A binder for this site has to cover a largely greasy surface of leucine, isoleucine and phenylalanine side chains while accommodating the charged and polar groups around it. The target was a fungal N-terminal domain-containing protein from Penicillium, possibly just one domain of it. All structures and binding effects here were computed, not measured.

Target sequence: MLVHSILRSFILVASLASLTPAASFDHTQTFKDLQDLRTRIDSINSCLETYDGGTLKSLTCAKDLYGLMVTSTSTRSQYESSGPFSDDQLPEFFDKYHAMRTSIQKTLRAATSKSSQLDSAGFNLFAHSIIQTFSIQRGVFETLTKGKVPVANHSMIAGPVDSLDAEFQNALSGFAGGIGSILGSI

The starting design, a 92-residue minibinder: QRKKAIKAFKKAIKRFMEMVKEFEDDYDNMDPEEREEIINFLKFLLDLLISYIEKAFGGGKDDKEVKKLKKQLKKALKKLRKFEKKQLKEKK

The binder met the target mainly through its first two helices. Each candidate was made from, and compared with, the best design so far, called the reference.

## Candidate 1: position 40

The first edit was N to G at position 40 in the second helix, where the asparagine rested against target Y66. The predicted effect was neutral, and the starting design remained the reference. Glycine hardly reached Y66, and binder E34 lost its hydrogen bond to target T60, suggesting that neither contact was essential.

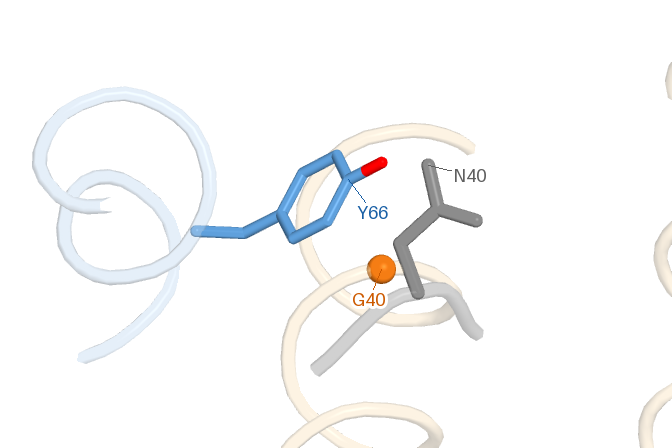
N to G at position 40 beside target Y66, with the old side chain in gray, the new one in orange and the target in blue. Here and below, any dashes link polar atoms that lie close in one sampled model; a bond that most other predictions lack is treated as absent in the text.

## Candidate 2: position 12

In the first helix, A to V at position 12 enlarged a residue that packed on target I179. Predicted affinity held steady, and the edit was not kept. Valine leaned on target L125 instead, while binder Y52 gained contact with that leucine and binder R15 lost it. The contacts seemed to be redistributed for no net benefit.

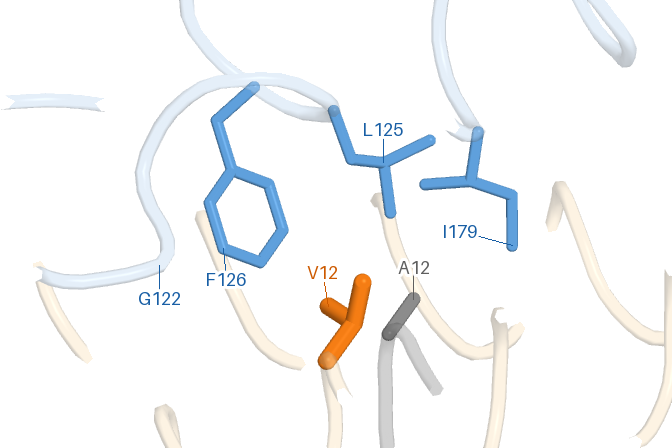
A to V at position 12, with target G122, L125, F126 and I179.

## Candidate 3: positions 9 and 42

F to M at position 9 was paired with L to R at position 42. The phenylalanine had covered target I179 and L183, and the leucine had touched target L59. The modelled interface deteriorated sharply, and both edits were dropped.

M9 retained only I179, R42 found no stable partner, and binder F41 and Y52 lost target I130 and I179, respectively. Removing a broad ring and placing a charge beside a hydrophobic patch could each be costly, but their effects were not separated.

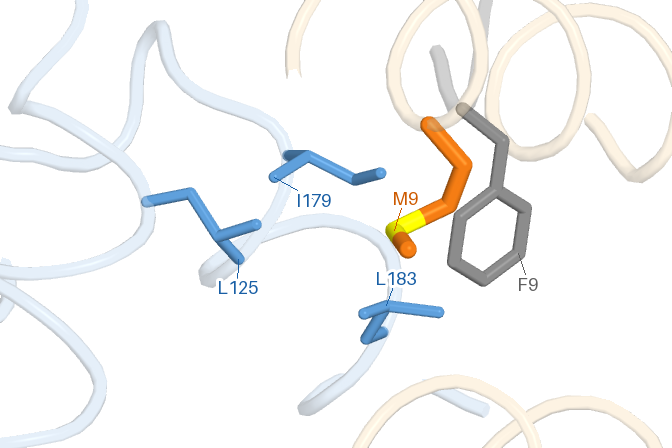
F to M at position 9, with target L125, I179 and L183.

## Candidate 4: position 40

N to W at position 40 replaced the amide next to target Y66 with a large ring system. This was predicted to be neutral and was not adopted. Tryptophan packed on the same tyrosine and reached nothing new. With glycine and tryptophan faring alike, side-chain size appeared to matter little here.

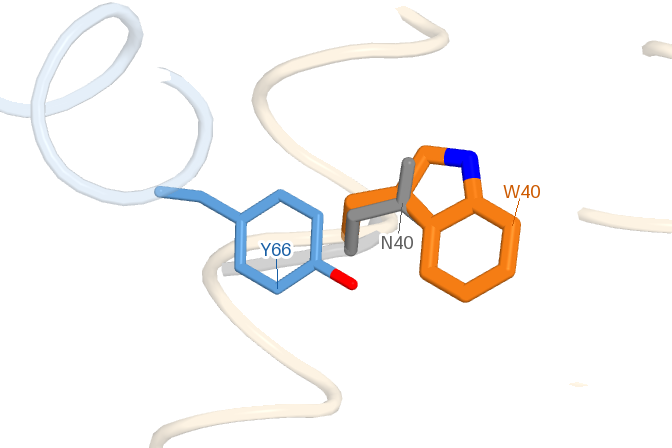
N to W at position 40, with target Y66.

## Candidate 5: positions 23 and 34

The edits were F to V at position 23, which grazed target L56 and L59, and E to W at position 34, which hydrogen-bonded to target T60 and lay against K63. They were expected neither to help nor to hurt, so the reference stood.

V23 still only grazed the leucines, W34 packed on target A62 and K63, and the binder shifted. New salt bridges, binder K11 to target D119 and binder D31 to target K63, may have offset the first helix's lost packing on target L125 and F126.

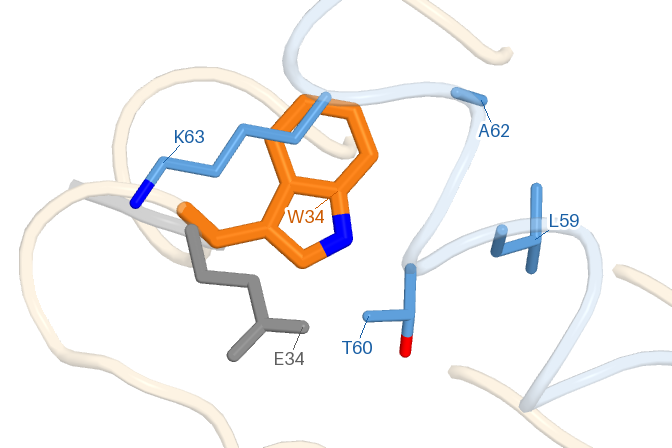
E to W at position 34, with target L59, T60, A62 and K63.

## Candidate 6: positions 19 and 49

M to L at position 19 came with L to V at position 49. The methionine spanned target T55, L59, F123 and F126, and the leucine touched F126. Predicted affinity barely moved, and neither edit was retained. L19 kept L59 and F123, and V49 still reached F126, so smaller hydrophobic residues apparently preserved enough packing.

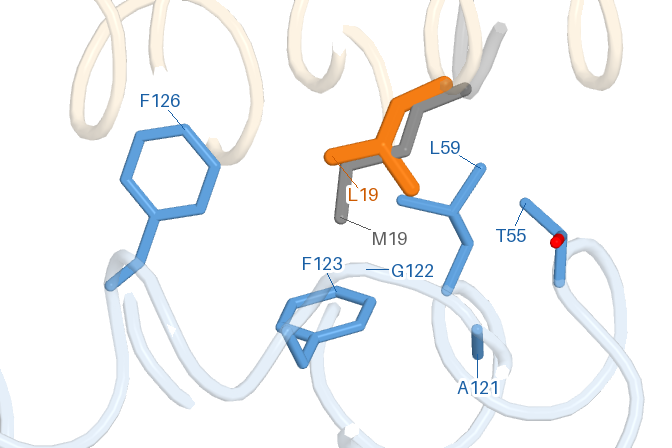
M to L at position 19, with target T55, L59, A121, G122, F123 and F126.

## Candidate 7: positions 34 and 48

E to W at position 34, beside target T60 and K63, was now combined with L to F at position 48, which brushed target S129. The modelled interface was about as good as before, leaving the reference in place. W34 packed on T60 and K63, and F48 on S129. Binder M19, E37 and F41 each lost a contact, however, so the added bulk may simply have traded one contact for another.

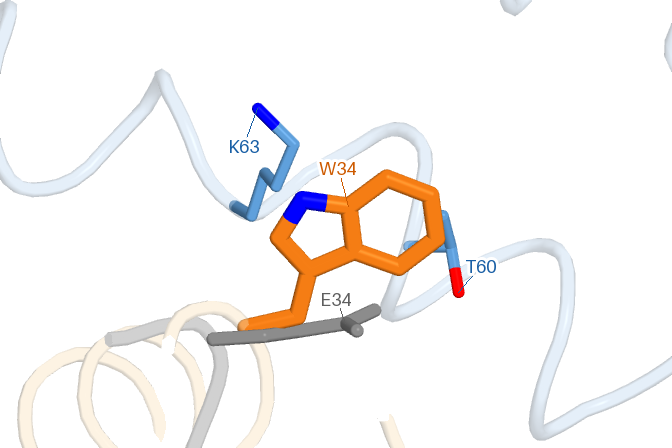
E to W at position 34, with target T60 and K63.

## Candidate 8: positions 1 and 12

Q to S at position 1 altered a terminal residue with no lasting target contact, and A to S at position 12 altered the alanine on target I179. The predicted effect was positive, and this became the reference.

The backbone of binder S1 hydrogen-bonded to that of target S185, while S12 only skimmed target L125. Anchoring the terminus is a plausible explanation, although that bond did not involve the serine side chain and neither edit was tested alone.

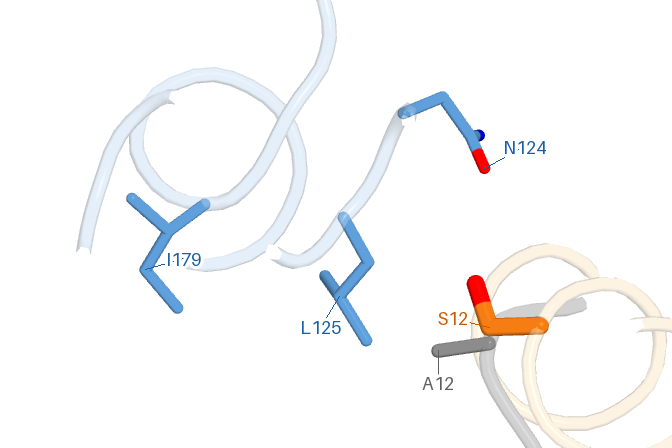
A to S at position 12, with target N124, L125 and I179.

## Candidate 9: position 52

Y to M at position 52 removed a ring that packed on target L125, S129 and I179 and hydrogen-bonded to S129. The edit was predicted to be neutral, and tyrosine stayed. Methionine kept both hydrophobic partners but lost S129, while binder R15 gained a hydrogen bond to the backbone of target D119. The tyrosine hydroxyl therefore looked dispensable, or at least replaceable.

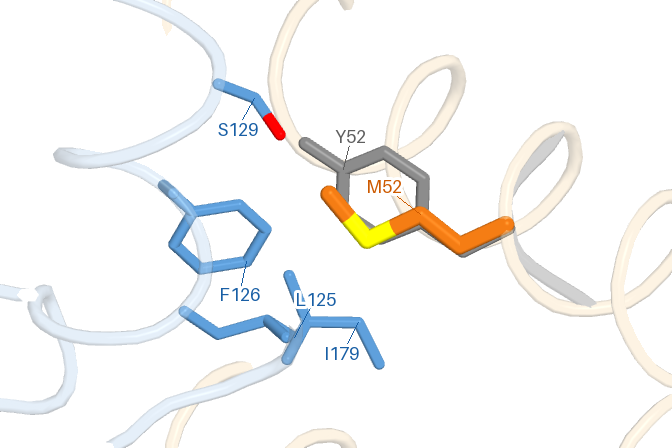
Y to M at position 52, with target L125, F126, S129 and I179.

## Candidate 10: position 38

I to M at position 38 changed a second-helix residue seated on target L59. Predicted affinity decreased, and the edit was discarded. Methionine touched both L59 and T60, so lost contacts did not explain the result. The compact, branched isoleucine may have fitted better than a longer, more flexible chain.

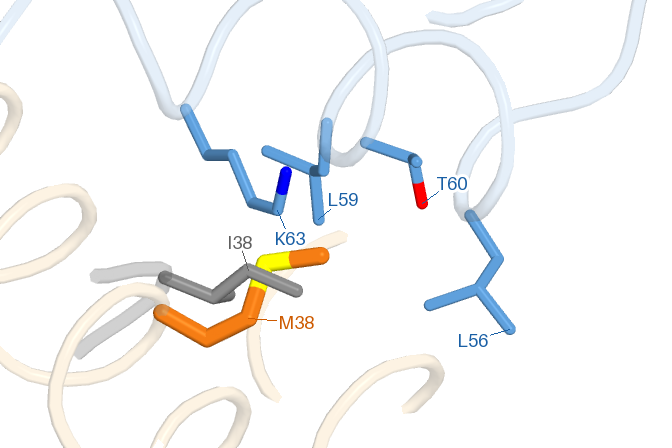
I to M at position 38, with target L56, L59, T60 and K63.

## Candidate 11: positions 2 and 18

R to M at position 2 accompanied E to K at position 18. The arginine barely reached target S185, and the glutamate had no consistent target partner. The pair was predicted to be beneficial and was carried forward.

M2 made no steady contact, and K18 only grazed target T55. Binder R15, however, exchanged a hydrogen bond to the target S120 backbone for one to the D119 backbone, plus a salt bridge with D119. The benefit may have been indirect, perhaps because removing the nearby glutamate freed R15, but neither edit can be credited alone.

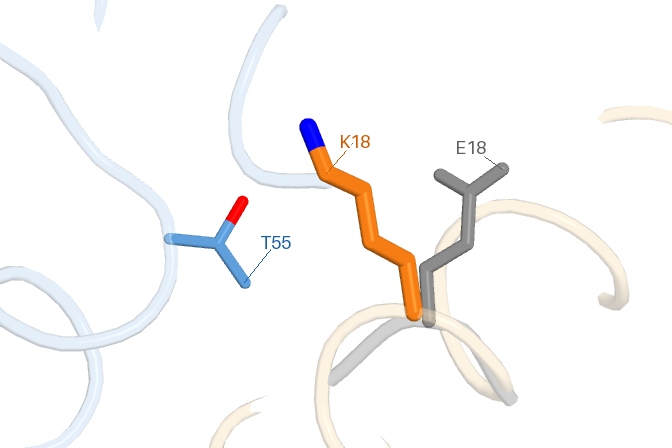
E to K at position 18, with target T55.

## Candidate 12: position 37

E to Q at position 37 changed a glutamate that packed on target K63 and sat close to target D64. The modelled interface improved, making this the new reference. Glutamine kept the K63 packing and hydrogen-bonded to D64. An amide of the same length probably relieved repulsion between two carboxylates while supplying a hydrogen-bond donor.

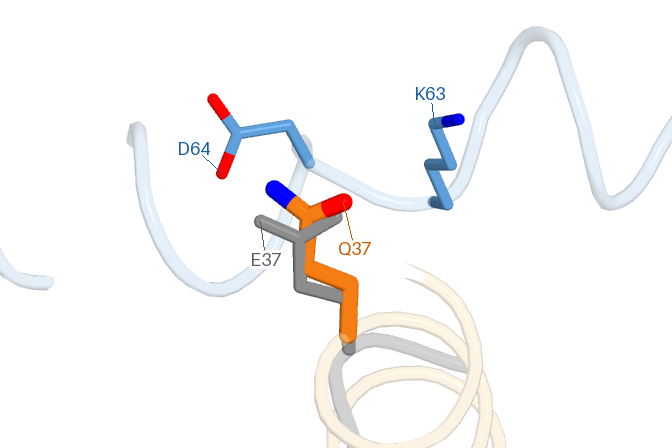
E to Q at position 37, with target K63 and D64.

## Candidate 13: positions 22 and 45

The next edits were E to L at position 22 and L to M at position 45. The glutamate packed on target T55 and hydrogen-bonded to the backbone of target L56, while the leucine lay on target F126. The predicted effect was strongly negative, and the pair was rejected.

L22 and M45 kept their packing partners, but leucine could not make the hydrogen bond. Binder S1 also lost its bond to target S185, and binder F9 lost target L125 and I182. These losses probably outweighed new contacts from binder E34 to target T60 and binder Y52 to target L183.

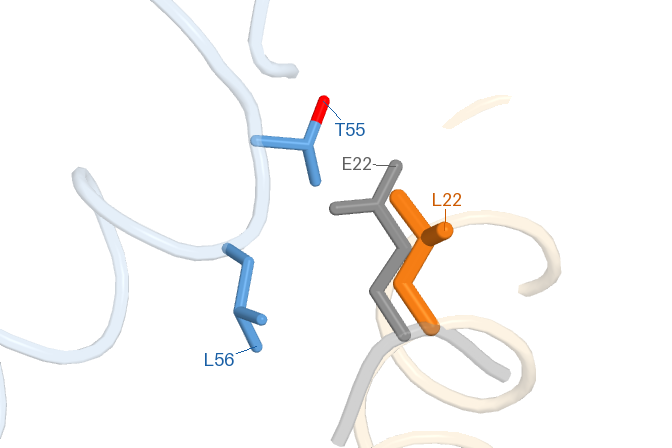
E to L at position 22, with target T55 and L56.

## Candidate 14: positions 37 and 55

Q to N at position 37 shortened the residue touching target K63 and D64, and K to I at position 55 replaced a lysine lying on target L183. Together they were expected to hurt and were not kept. N37 still packed on K63 and I55 on L183, but the D64 hydrogen bond disappeared, as did binder F9's contact with target L125. Asparagine may have been too short, though I55 could also have contributed.

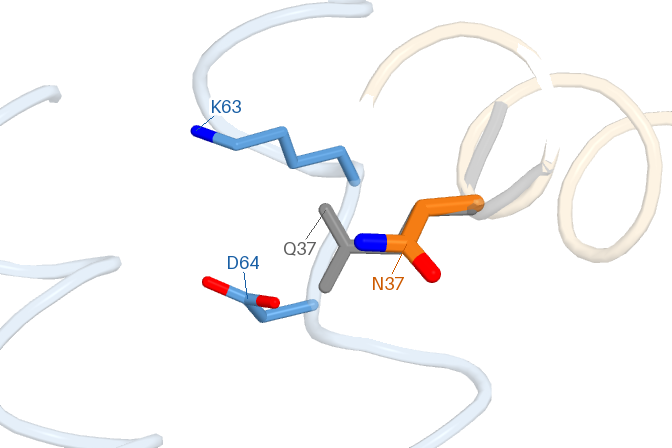
Q to N at position 37, with target K63 and D64.

## Candidate 15: positions 4 and 45

K to E at position 4, which lightly touched target S185, was combined with L to M at position 45, on target F126. The combination was predicted to be deleterious, so the reference was unchanged.

E4 had no stable contact and M45 stayed on F126. Binder S1, A5 and F9 lost target S185, I186 and L125, respectively. The S1 and F9 losses echoed candidate 13, casting suspicion on the shared methionine, although it was never tested alone.

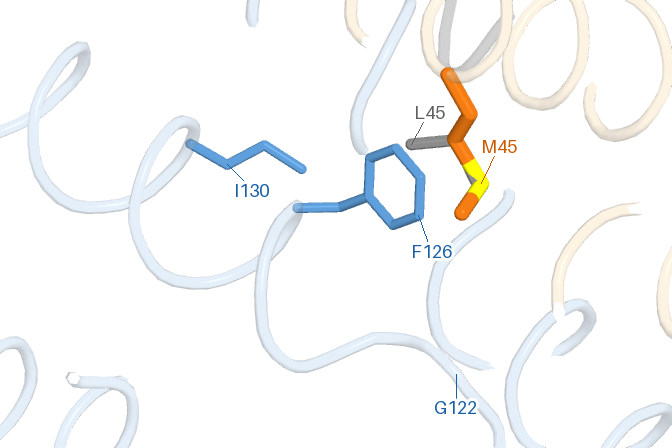
L to M at position 45, with target G122, F126 and I130.

## The resulting design

Candidate 12 was the best overall: SMKKAIKAFKKSIKRFMKMVKEFEDDYDNMDPEEREQIINFLKFLLDLLISYIEKAFGGGKDDKEVKKLKKQLKKALKKLRKFEKKQLKEKK

It carried Q to S at position 1, R to M at 2, A to S at 12, E to K at 18 and E to Q at 37. Its interface was modelled with confidence, and its predicted affinity was far above that of the start.

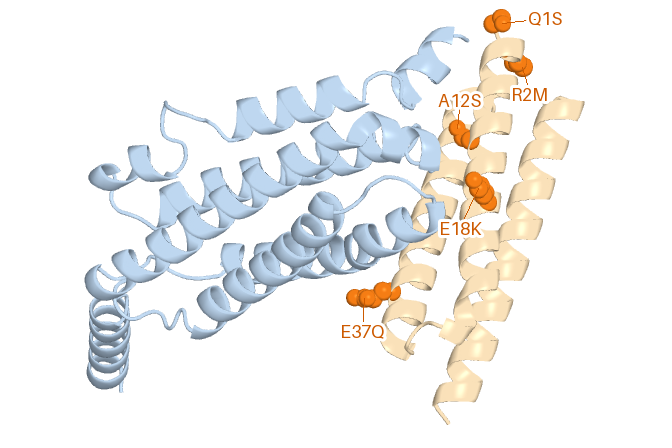
The final complex, with the target in pale blue, the binder in pale orange and side chains that differ from the start as orange spheres.

## What the predictions favor

The predictions favored a hydrophobic center. Binder F9 covered target L125, I179 and I182, while M19, I38 and F41 surrounded target L59. Binder F44 lay on target Y66, M69 and I130, and L45, L48, L49 and Y52 gathered on target F126. Positions 19, 49 and 52 tolerated other hydrophobic residues, whereas 38 preferred isoleucine to methionine. Position 40 accepted very different sizes.

Around that center, the models favored well-placed polar groups: a neutral donor of glutamine's length at binder position 37 for target D64, binder E22 and R15 at the backbones of target L56 and D119, and the binder's N-terminal backbone against target S185.

They argued against an acid facing D64 and, less certainly because the edits came in pairs, against losing the ring at 9, a charge at 42, leucine at 22 or methionine at 45. None of the edits that added bulky aromatics brought a predicted gain.